Mutating an antibody Fv against a gamma-butyrobetaine hydroxylase-like domain

The target is a gamma-butyrobetaine hydroxylase-like N-terminal domain-containing protein from candidate-phyla bacteria.

Target sequence: MQRPDLPKNSQRATLHWVSDAELGITWADGHESVYSLAHLRKACPCARCKAWPSKDDQGFPIWPVERDLHATAVNPVGRYAIQFVWSDGHQTGYYPYDYLRKLCPCAGCQAK

Starting Fv, numbered sequentially along each chain: VH: EVQLVESGGGLVQPGGSLRLSCAASGFTFSSYSMSWVRQAPGKGLEWVSVIYSSGRAYYADSVKGRFTISRHNSKNTLYLQMNSLRAEDTAVYYCARLAGEFHVWGQGTTVTVSS VL: DIVMTQSPSFLSASVGDRVTITCRASQGIKWNNLAWYQQKPGKAPKLLIYAVDELESGVPSRFSGSGSGTEFTLTISSLQPEDFATYYCQQYYQAVPRTFGQGTKLEIK

Predicted starting complex, target first:
């Protein structure tokens, strides 16, 4: 007996480390997303990061990416989001799972 | 029902090459990450490689540079190209569908690397 | 890499026995990313338990999992004839590489 395929619905997510610099998320619909930590750092949804004046064509801040950026912790926020504690000291961004699903860098998700 | 069926195993000499295939059915193949896991005779399980739905691929250190995982989503097929084969690559190779863990497994195909 | 070590490597038991298999990780496993598999001779592994303690569909309720951090257990509450197999734990917290325990072979006494 196997878990059945589910319709696209991202209410449940399973996290795993793909590498020292890449976080994987398995979604309830069976889709798997792989995020670079640099991308997640640039996509921080906190007010300070949103206010950064230089933006790329996706609307994310343009700033020097620190060499060896990593997460020192990844914490749950209720049942709806996660918080990263970044090696640059930043920790104020809460990433809802809905937001993370929209961030998925795969071609299928981004073509929407 | 979800099915994974491996093929392409056989006897090959050291330094040789083989390409394994895994035919998938019963699910939306393009939405899932897929993996190869191997088991040497009388030994435990060893993860070999993963390919994510995005197409990004990762490998165990023991096979990096020699093995290439790939997928053809319209054919519902996972592949493992194995080059520069060694005696220690002798194993049953399983195809697996991921849900974080190895959720669904194929029956395996046997690769024997021997002079 | 996270090294998974099972104990015992070999276990002899009788039908009706309670059996406990232990899996230890060289580093803490977060997010409950720990699974157990059953493998019978000549067959592919079968998922029993994921997320430490969640039974896969169709797995009998005599199987249970528990643990956190670096120590995890699989328990079979009343051993049945079809339960004689090799059991593997597997972590998927660090997914490259995903790693398995060396296995526990459970045989009839």
């Amino acid at each position: 007996m196997q878990r059945p395929d589910l319709p696209k619905n991202s209410q449940r997510a399973t996290l795993h480390w793909v590498s020292d610099a890449e976080l994987g998320i398995t979604w309830a619909d069976g889709h798997e997303s792989v995020y670079s930590l640099a991308h997640l750092r640039k996509a921080c949804p906190c007010a300070r990061c949103k206010a950064w004046p230089s933006k790329d064509d996706q609307g994310f801040p343009i700033w020097p990416v620190e060499r060896d950026l990593h997460a020192t912790a990844v914490n749950p926020v209720g049942r709806y989001a996660i918080q990263f504690v970044w090696s640059d000291g930043h920790q104020t961004g809460y990433y809802p799972y809905d937001y993370l699903r929209k961030l998925c860098p795969c071609a299928g998700c981004q073509a929407k | 029902e979800v099915q994974l069926v491996e093929s392409g195993g056989g006897l090959v000499q050291p330094g040789g090459s083989l390409r394994l295939s895994c035919a998938a059915s019963g699910f939306t193949f393009s939405s899932y990450s897929m993996s190869w896991v191997r088991q040497a005779p009388g030994k435990g399980l060893e993860w070999v490689s993963v390919i994510y739905s995005s197409g990004r691929a990762y490998y165990a250190d023991s096979v990096k540079g020699r093995f290439t995982i790939s997928r053809h989503n319209s054919k519902n097929t996972l592949y493992l190209q194995m080059n520069s084969l060694r005696a220690e690559d002798t194993a049953v190779y399983y195809c697996a569908r991921l849900a974080g863990e190895f959720h669904v497994w194929g029956q395996g195909t046997t690769v024997t690397v021997s002079s | 890499d996270i090294v998974m070590t099972q104990s015992p490597s070999f276990l002899s038991a009788s039908v009706g026995d309670r059996v406990t298999i232990t899996c230890r990780a060289s580093q803490g496993i977060k997010w409950n990313n720990l699974a157990w598999y059953q493998q019978k001779p000549g067959k592919a592994p079968k998922l029993l338990i994921y997320a430490v303690d969640e039974l896969e569909s169709g797995v009998p309720s005599r199987f249970s999992g528990s643990g956190s951090g670096t120590e995890f257990t699989l328990t079979i509450s009343s051993l049945q004839p079809e339960d004689f197999a090799t059991y593997y734990c597997q972590q998927y917290y660090q997914a490259v590489p995903r790693t398995f325990g060396q296995g526990t072979k459970l045989e009839i006494k």

All structures and binding outcomes here are computed, and none has been checked by experiment.

The first variant changes the starting template by W to Q at light-chain position 31, in CDR-L1, and predicted binding is essentially unchanged. The tryptophan rests against target L15, H16, W17, L23 and V74. In a shifted pose, glutamine instead hydrogen-bonds to the backbone of target L6, P7 and L15, and light-chain R98 gains a salt bridge to target E32. These polar gains may offset the lost hydrophobic contact. The template keeps W31.

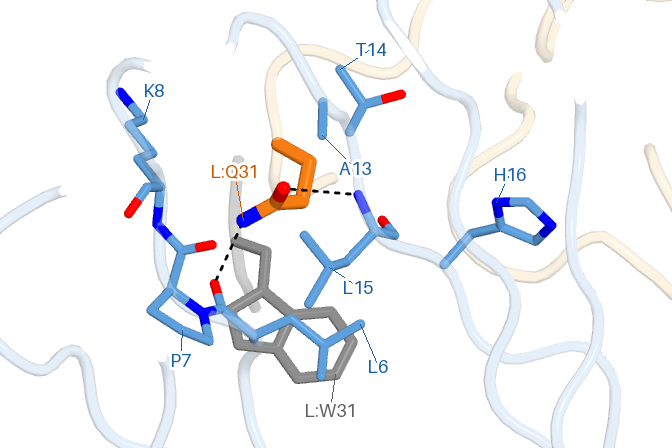
Light-chain W31Q near target L6, P7 and L15, with the old side chain gray, the new one orange and target residues blue. Throughout, dashed lines are the polar contacts of just the one model drawn; the text counts only contacts that most of the models share.

Two CDR-H2 mutations come together, S to T at heavy-chain position 53 and Y to F at position 58, and the variant ranks lower. In the template, S53 hydrogen-bonds to the backbone of target E32, while Y58 touches target V18 and hydrogen-bonds to E22. Phenylalanine lacks the hydroxyl for that bond and threonine adds bulk, but the variant cannot be placed reliably and either could be responsible.

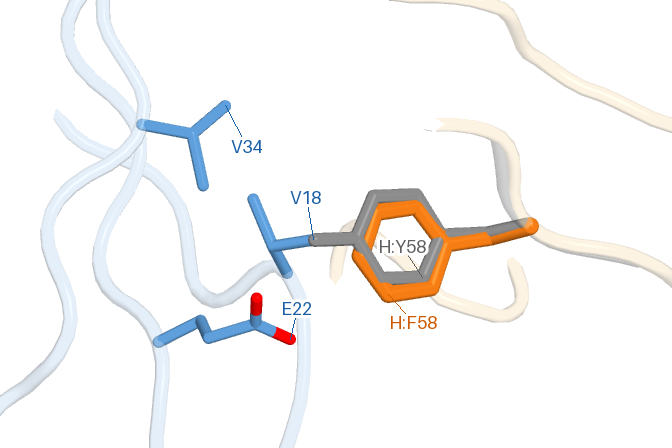
Heavy-chain Y58F, laid onto the template's pose, with target V18, E22 and V34.

L to Y at heavy-chain position 98, in CDR-H3, reduces predicted binding. The leucine only grazes target E32. The variant's binding mode is uncertain, but a large ring may not fit so close to this glutamate.

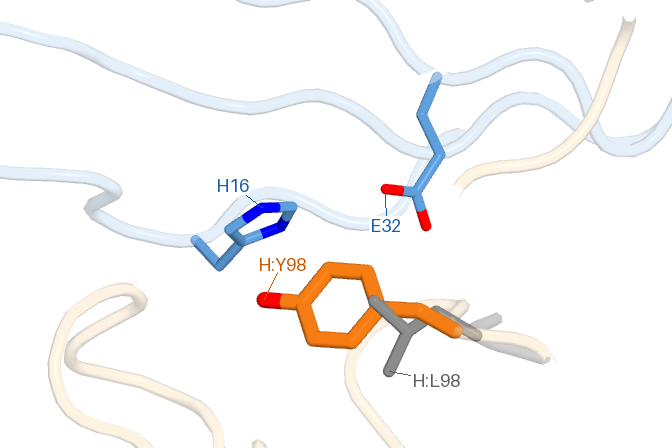
Heavy-chain L98Y, overlaid on the template's pose, with target H16 and E32.

N to S at light-chain position 33, in CDR-L1, is predicted to diminish binding. The asparagine hydrogen-bonds to the backbone of target L15. Serine is also polar but may be too short to reach, although there is no dependable model to show this.

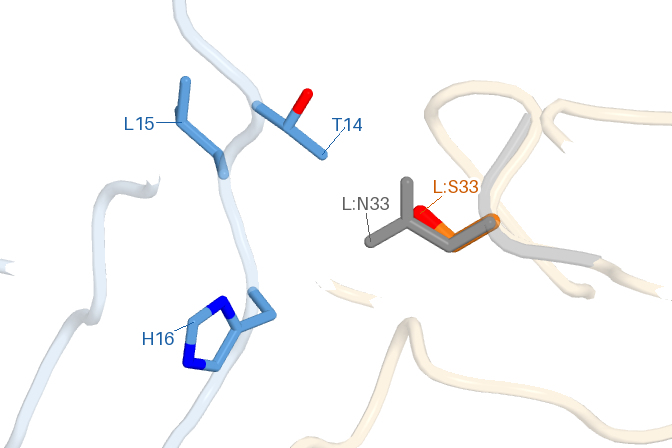
Light-chain N33S on the template's pose, with target T14, L15 and H16.

With Y to F at light-chain framework position 50, predicted binding is improved. The tyrosine has no consistent contact with the target, whereas phenylalanine lies against target M1 and R3. Removing the hydroxyl may make the ring a better partner for their nonpolar parts. Although heavy-chain Y58 loses some contact with target E22, this variant becomes the template.

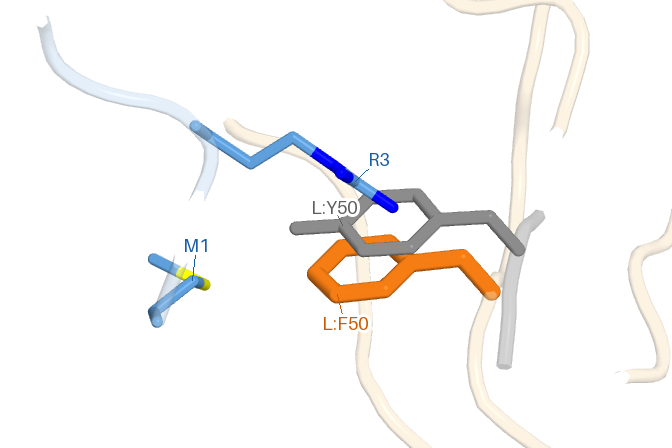
Light-chain Y50F with target M1 and R3.

Y to N at heavy-chain position 32, combined with S to I at position 53, ranks much lower. The Y32 ring in CDR-H1 covers target G30, whose lack of a side chain allows a close approach. Asparagine offers less surface, and isoleucine cannot replace the serine hydroxyl near target E32. No reliable complex emerges, and the effects cannot be separated.

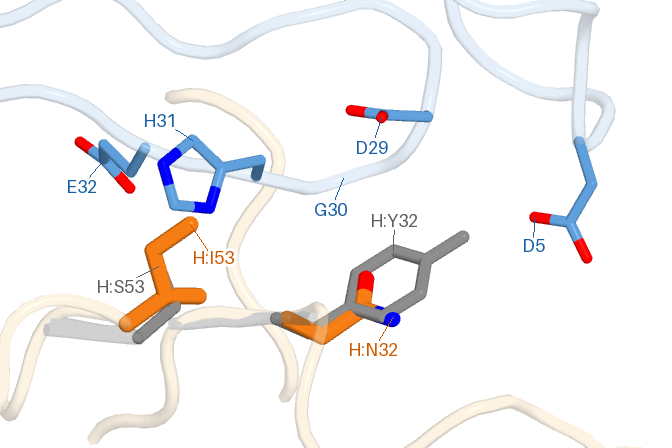
Heavy-chain Y32N and S53I, laid onto the template's pose, with target D29, G30, H31 and E32.

R to Y at light-chain position 98, in CDR-L3, sharply reduces predicted binding. The arginine only brushes target H16 and E32, so its direct contacts hardly explain the loss, and the variant's placement is uncertain. A positive charge near E32 may matter, or the ring may disturb the loop.

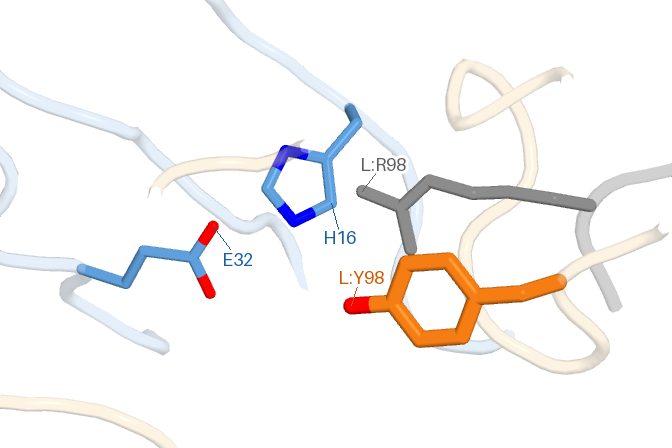
Light-chain R98Y with target H16 and E32.

Y to S at heavy-chain position 58 is predicted to diminish binding greatly. Tyrosine sets its ring against target V18 and hydrogen-bonds to E22. Serine keeps a hydroxyl but probably cannot reach either residue, and the variant finds no well-defined position on the target.

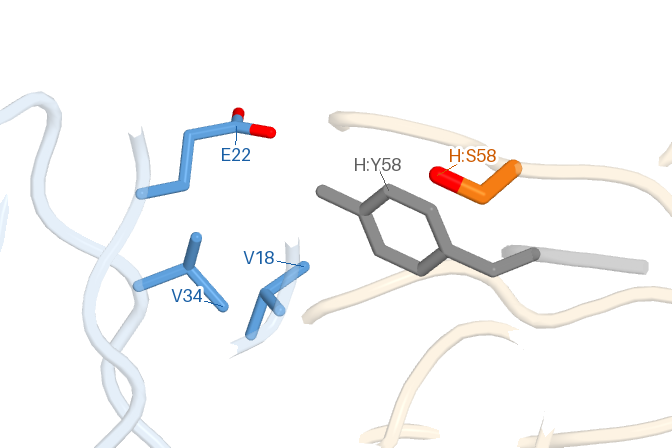
Heavy-chain Y58S with target V18, E22 and V34.

L to Q at heavy-chain position 98 improves predicted binding. Leucine makes no steady contact in this template, while glutamine hydrogen-bonds to target E32. A flexible amide plausibly suits that carboxylate better than leucine or the tyrosine tried earlier. The pose also shifts: light-chain R98 forms a salt bridge with E32 and heavy-chain A99 meets target G30, while heavy-chain S53 loses its backbone bond. Q98 joins the template.

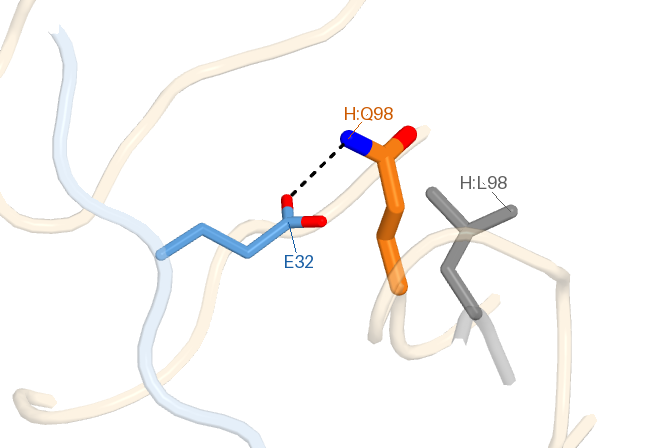
Heavy-chain L98Q with target E32.

F to Y at light-chain position 50 restores the original residue and leaves predicted binding about the same. In the shifted pose, neither ring contacts the target consistently, so the earlier advantage of phenylalanine seems to depend on context. The template keeps F50.

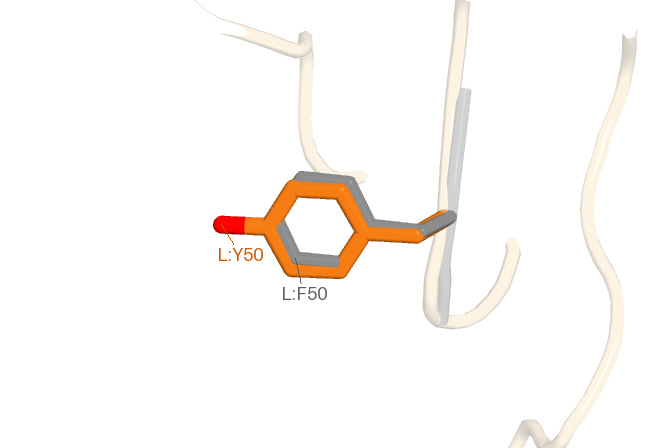
Light-chain F50Y, with no target residue close enough to be drawn.

Y to R at heavy-chain position 52, together with N to Y at light-chain position 33, ranks far lower. Y52 lies against target E32 and V34, and N33 hydrogen-bonds to the backbone of target L15. The mutations replace a ring with a charged chain and a compact amide with a bulky ring. Either could disrupt the fit, and the complex is too uncertain to tell which.

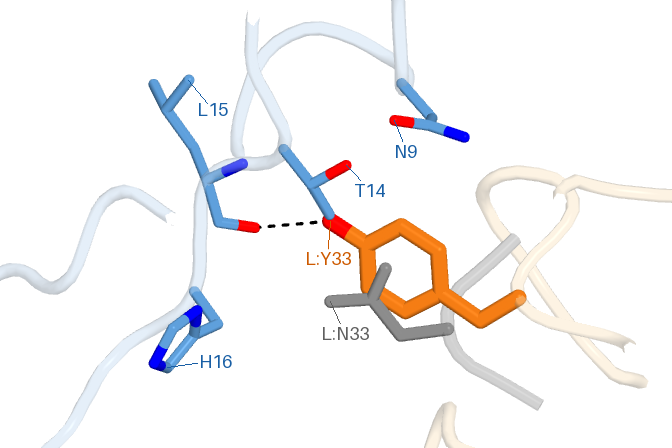
Light-chain N33Y with target N9, T14, L15 and H16.

With K to Y at light-chain position 30, in CDR-L1, predicted binding is reduced. The lysine touches target D5 and forms a salt bridge with it. Tyrosine still touches D5 but is neutral, which suggests that the charge pairing is what helps.

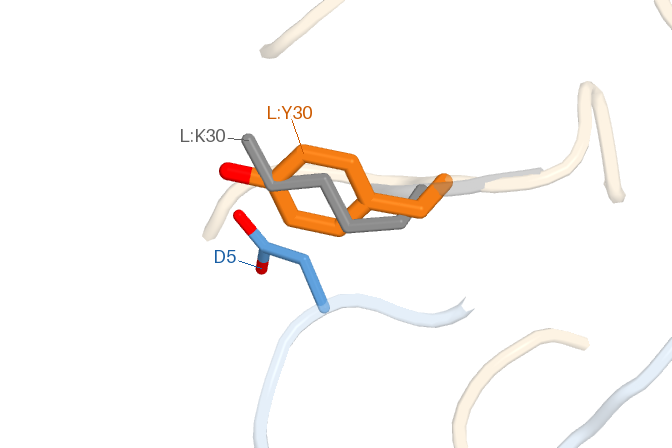
Light-chain K30Y with target D5.

S to D at heavy-chain position 31, paired with Q to K at light-chain position 94, is predicted to boost binding. Heavy-chain residue 31 hydrogen-bonds to target H31 through its own backbone before and after, and light-chain residue 94 stays at the fringe of target W17. These contacts do not explain the gain, and neither mutation can be credited alone. As the pose shifts, the backbone of heavy-chain G100 gains a bond to target T26, light-chain W31 settles against target H16 and W17, and light-chain R98 loses its salt bridge. Both mutations enter the template.

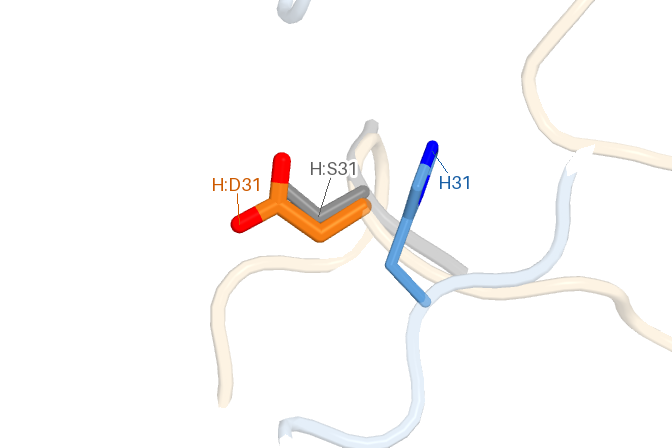
Heavy-chain S31D with target H31.

S to D at heavy-chain position 33, in CDR-H1, greatly reduces predicted binding. The serine hydrogen-bonds to target E32. Aspartate would put a negative charge beside that glutamate, so repulsion is the likely cause, though the variant yields no trustworthy structure.

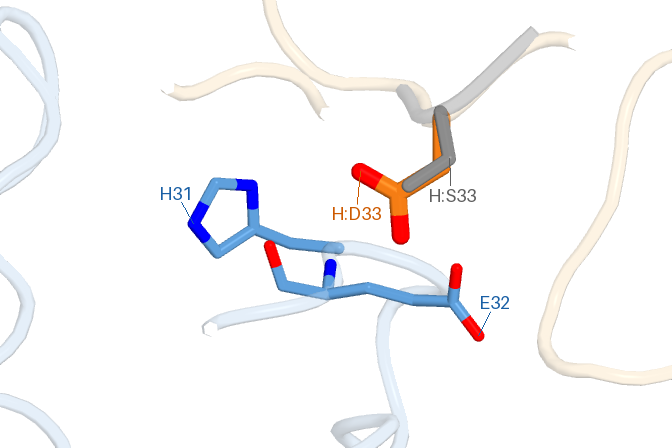
Heavy-chain S33D, laid onto the template's pose, with target H31 and E32.

Y to W at light-chain position 93, in CDR-L3, leaves predicted binding essentially unchanged. Both residues lie against target W17 and pair with it backbone to backbone. The larger ring also reaches target L15 and H16, but light-chain W31 loses H16 and W17, and heavy-chain G100 loses its bond to target T26. Gains and losses appear to cancel, and Y93 stays.

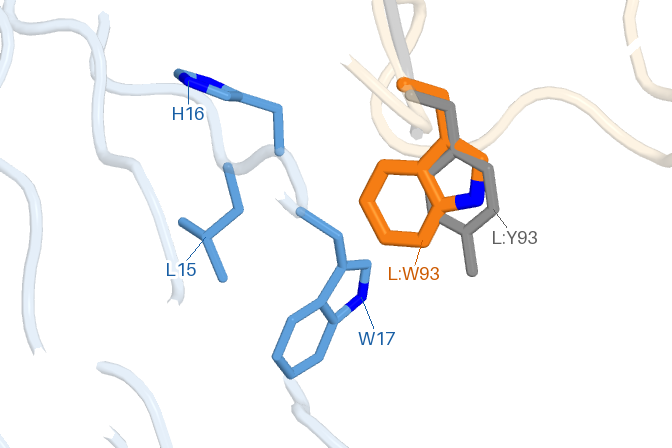
Light-chain Y93W with target L15, H16 and W17.

Q to Y at heavy-chain position 98 ranks much lower. It removes the glutamine that hydrogen-bonds to target E32, and the variant cannot be positioned with confidence. Tyrosine can also donate a hydrogen bond, so its poor showing in both templates points to size or geometry.

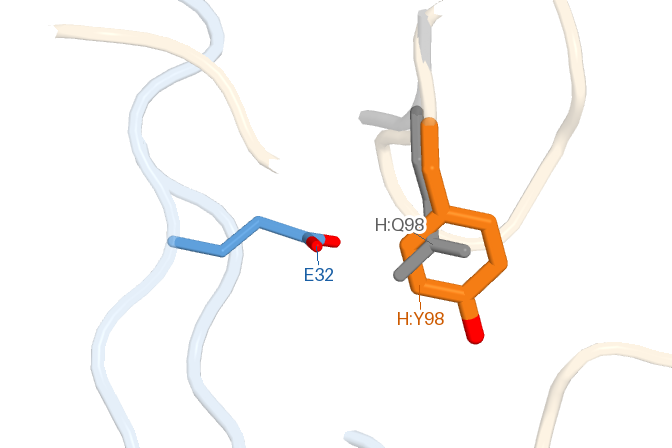
Heavy-chain Q98Y, overlaid on the template's pose, with target E32.

The best design overall carries heavy-chain S31D and L98Q with light-chain Y50F and Q94K. It ranks far higher than the start, and its interface is predicted with confidence.

Final sequence: VH: EVQLVESGGGLVQPGGSLRLSCAASGFTFSDYSMSWVRQAPGKGLEWVSVIYSSGRAYYADSVKGRFTISRHNSKNTLYLQMNSLRAEDTAVYYCARQAGEFHVWGQGTTVTVSS VL: DIVMTQSPSFLSASVGDRVTITCRASQGIKWNNLAWYQQKPGKAPKLLIFAVDELESGVPSRFSGSGSGTEFTLTISSLQPEDFATYYCQQYYKAVPRTFGQGTKLEIK

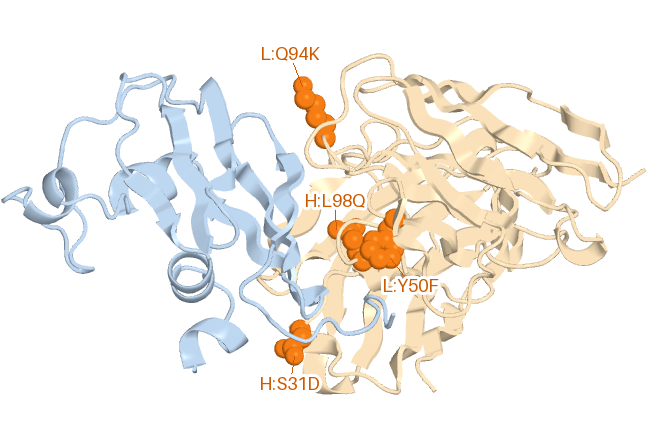
The final complex, with the target pale blue, the binder pale orange and the side chains that differ from the start as orange spheres.

Around target E32, the predictions favor modest, neutral hydrogen-bond donors: serine at heavy-chain position 33 and glutamine at 98, supported by the G100 backbone. They also favor keeping light-chain R98 nearby. Tyrosines at heavy-chain positions 32, 52 and 58 cover target G30, V34 and V18, with Y58 and heavy-chain R56 also engaging target E22. Of these tyrosines, only Y58 is tested alone.

Along the target strand from L15 to V18, the predictions favor an amide at light-chain position 33, with backbone pairing to W17 from light-chain positions 93 and 95. Light-chain W31 and Y93 supply broad contact, although glutamine and tryptophan, respectively, do about as well. Lysine at light-chain position 30 suits target D5. The changes to avoid are a negative charge beside target E32, tyrosine at position 98 of either chain, serine at heavy-chain position 58 or light-chain position 33, and loss of the positive charge facing target D5.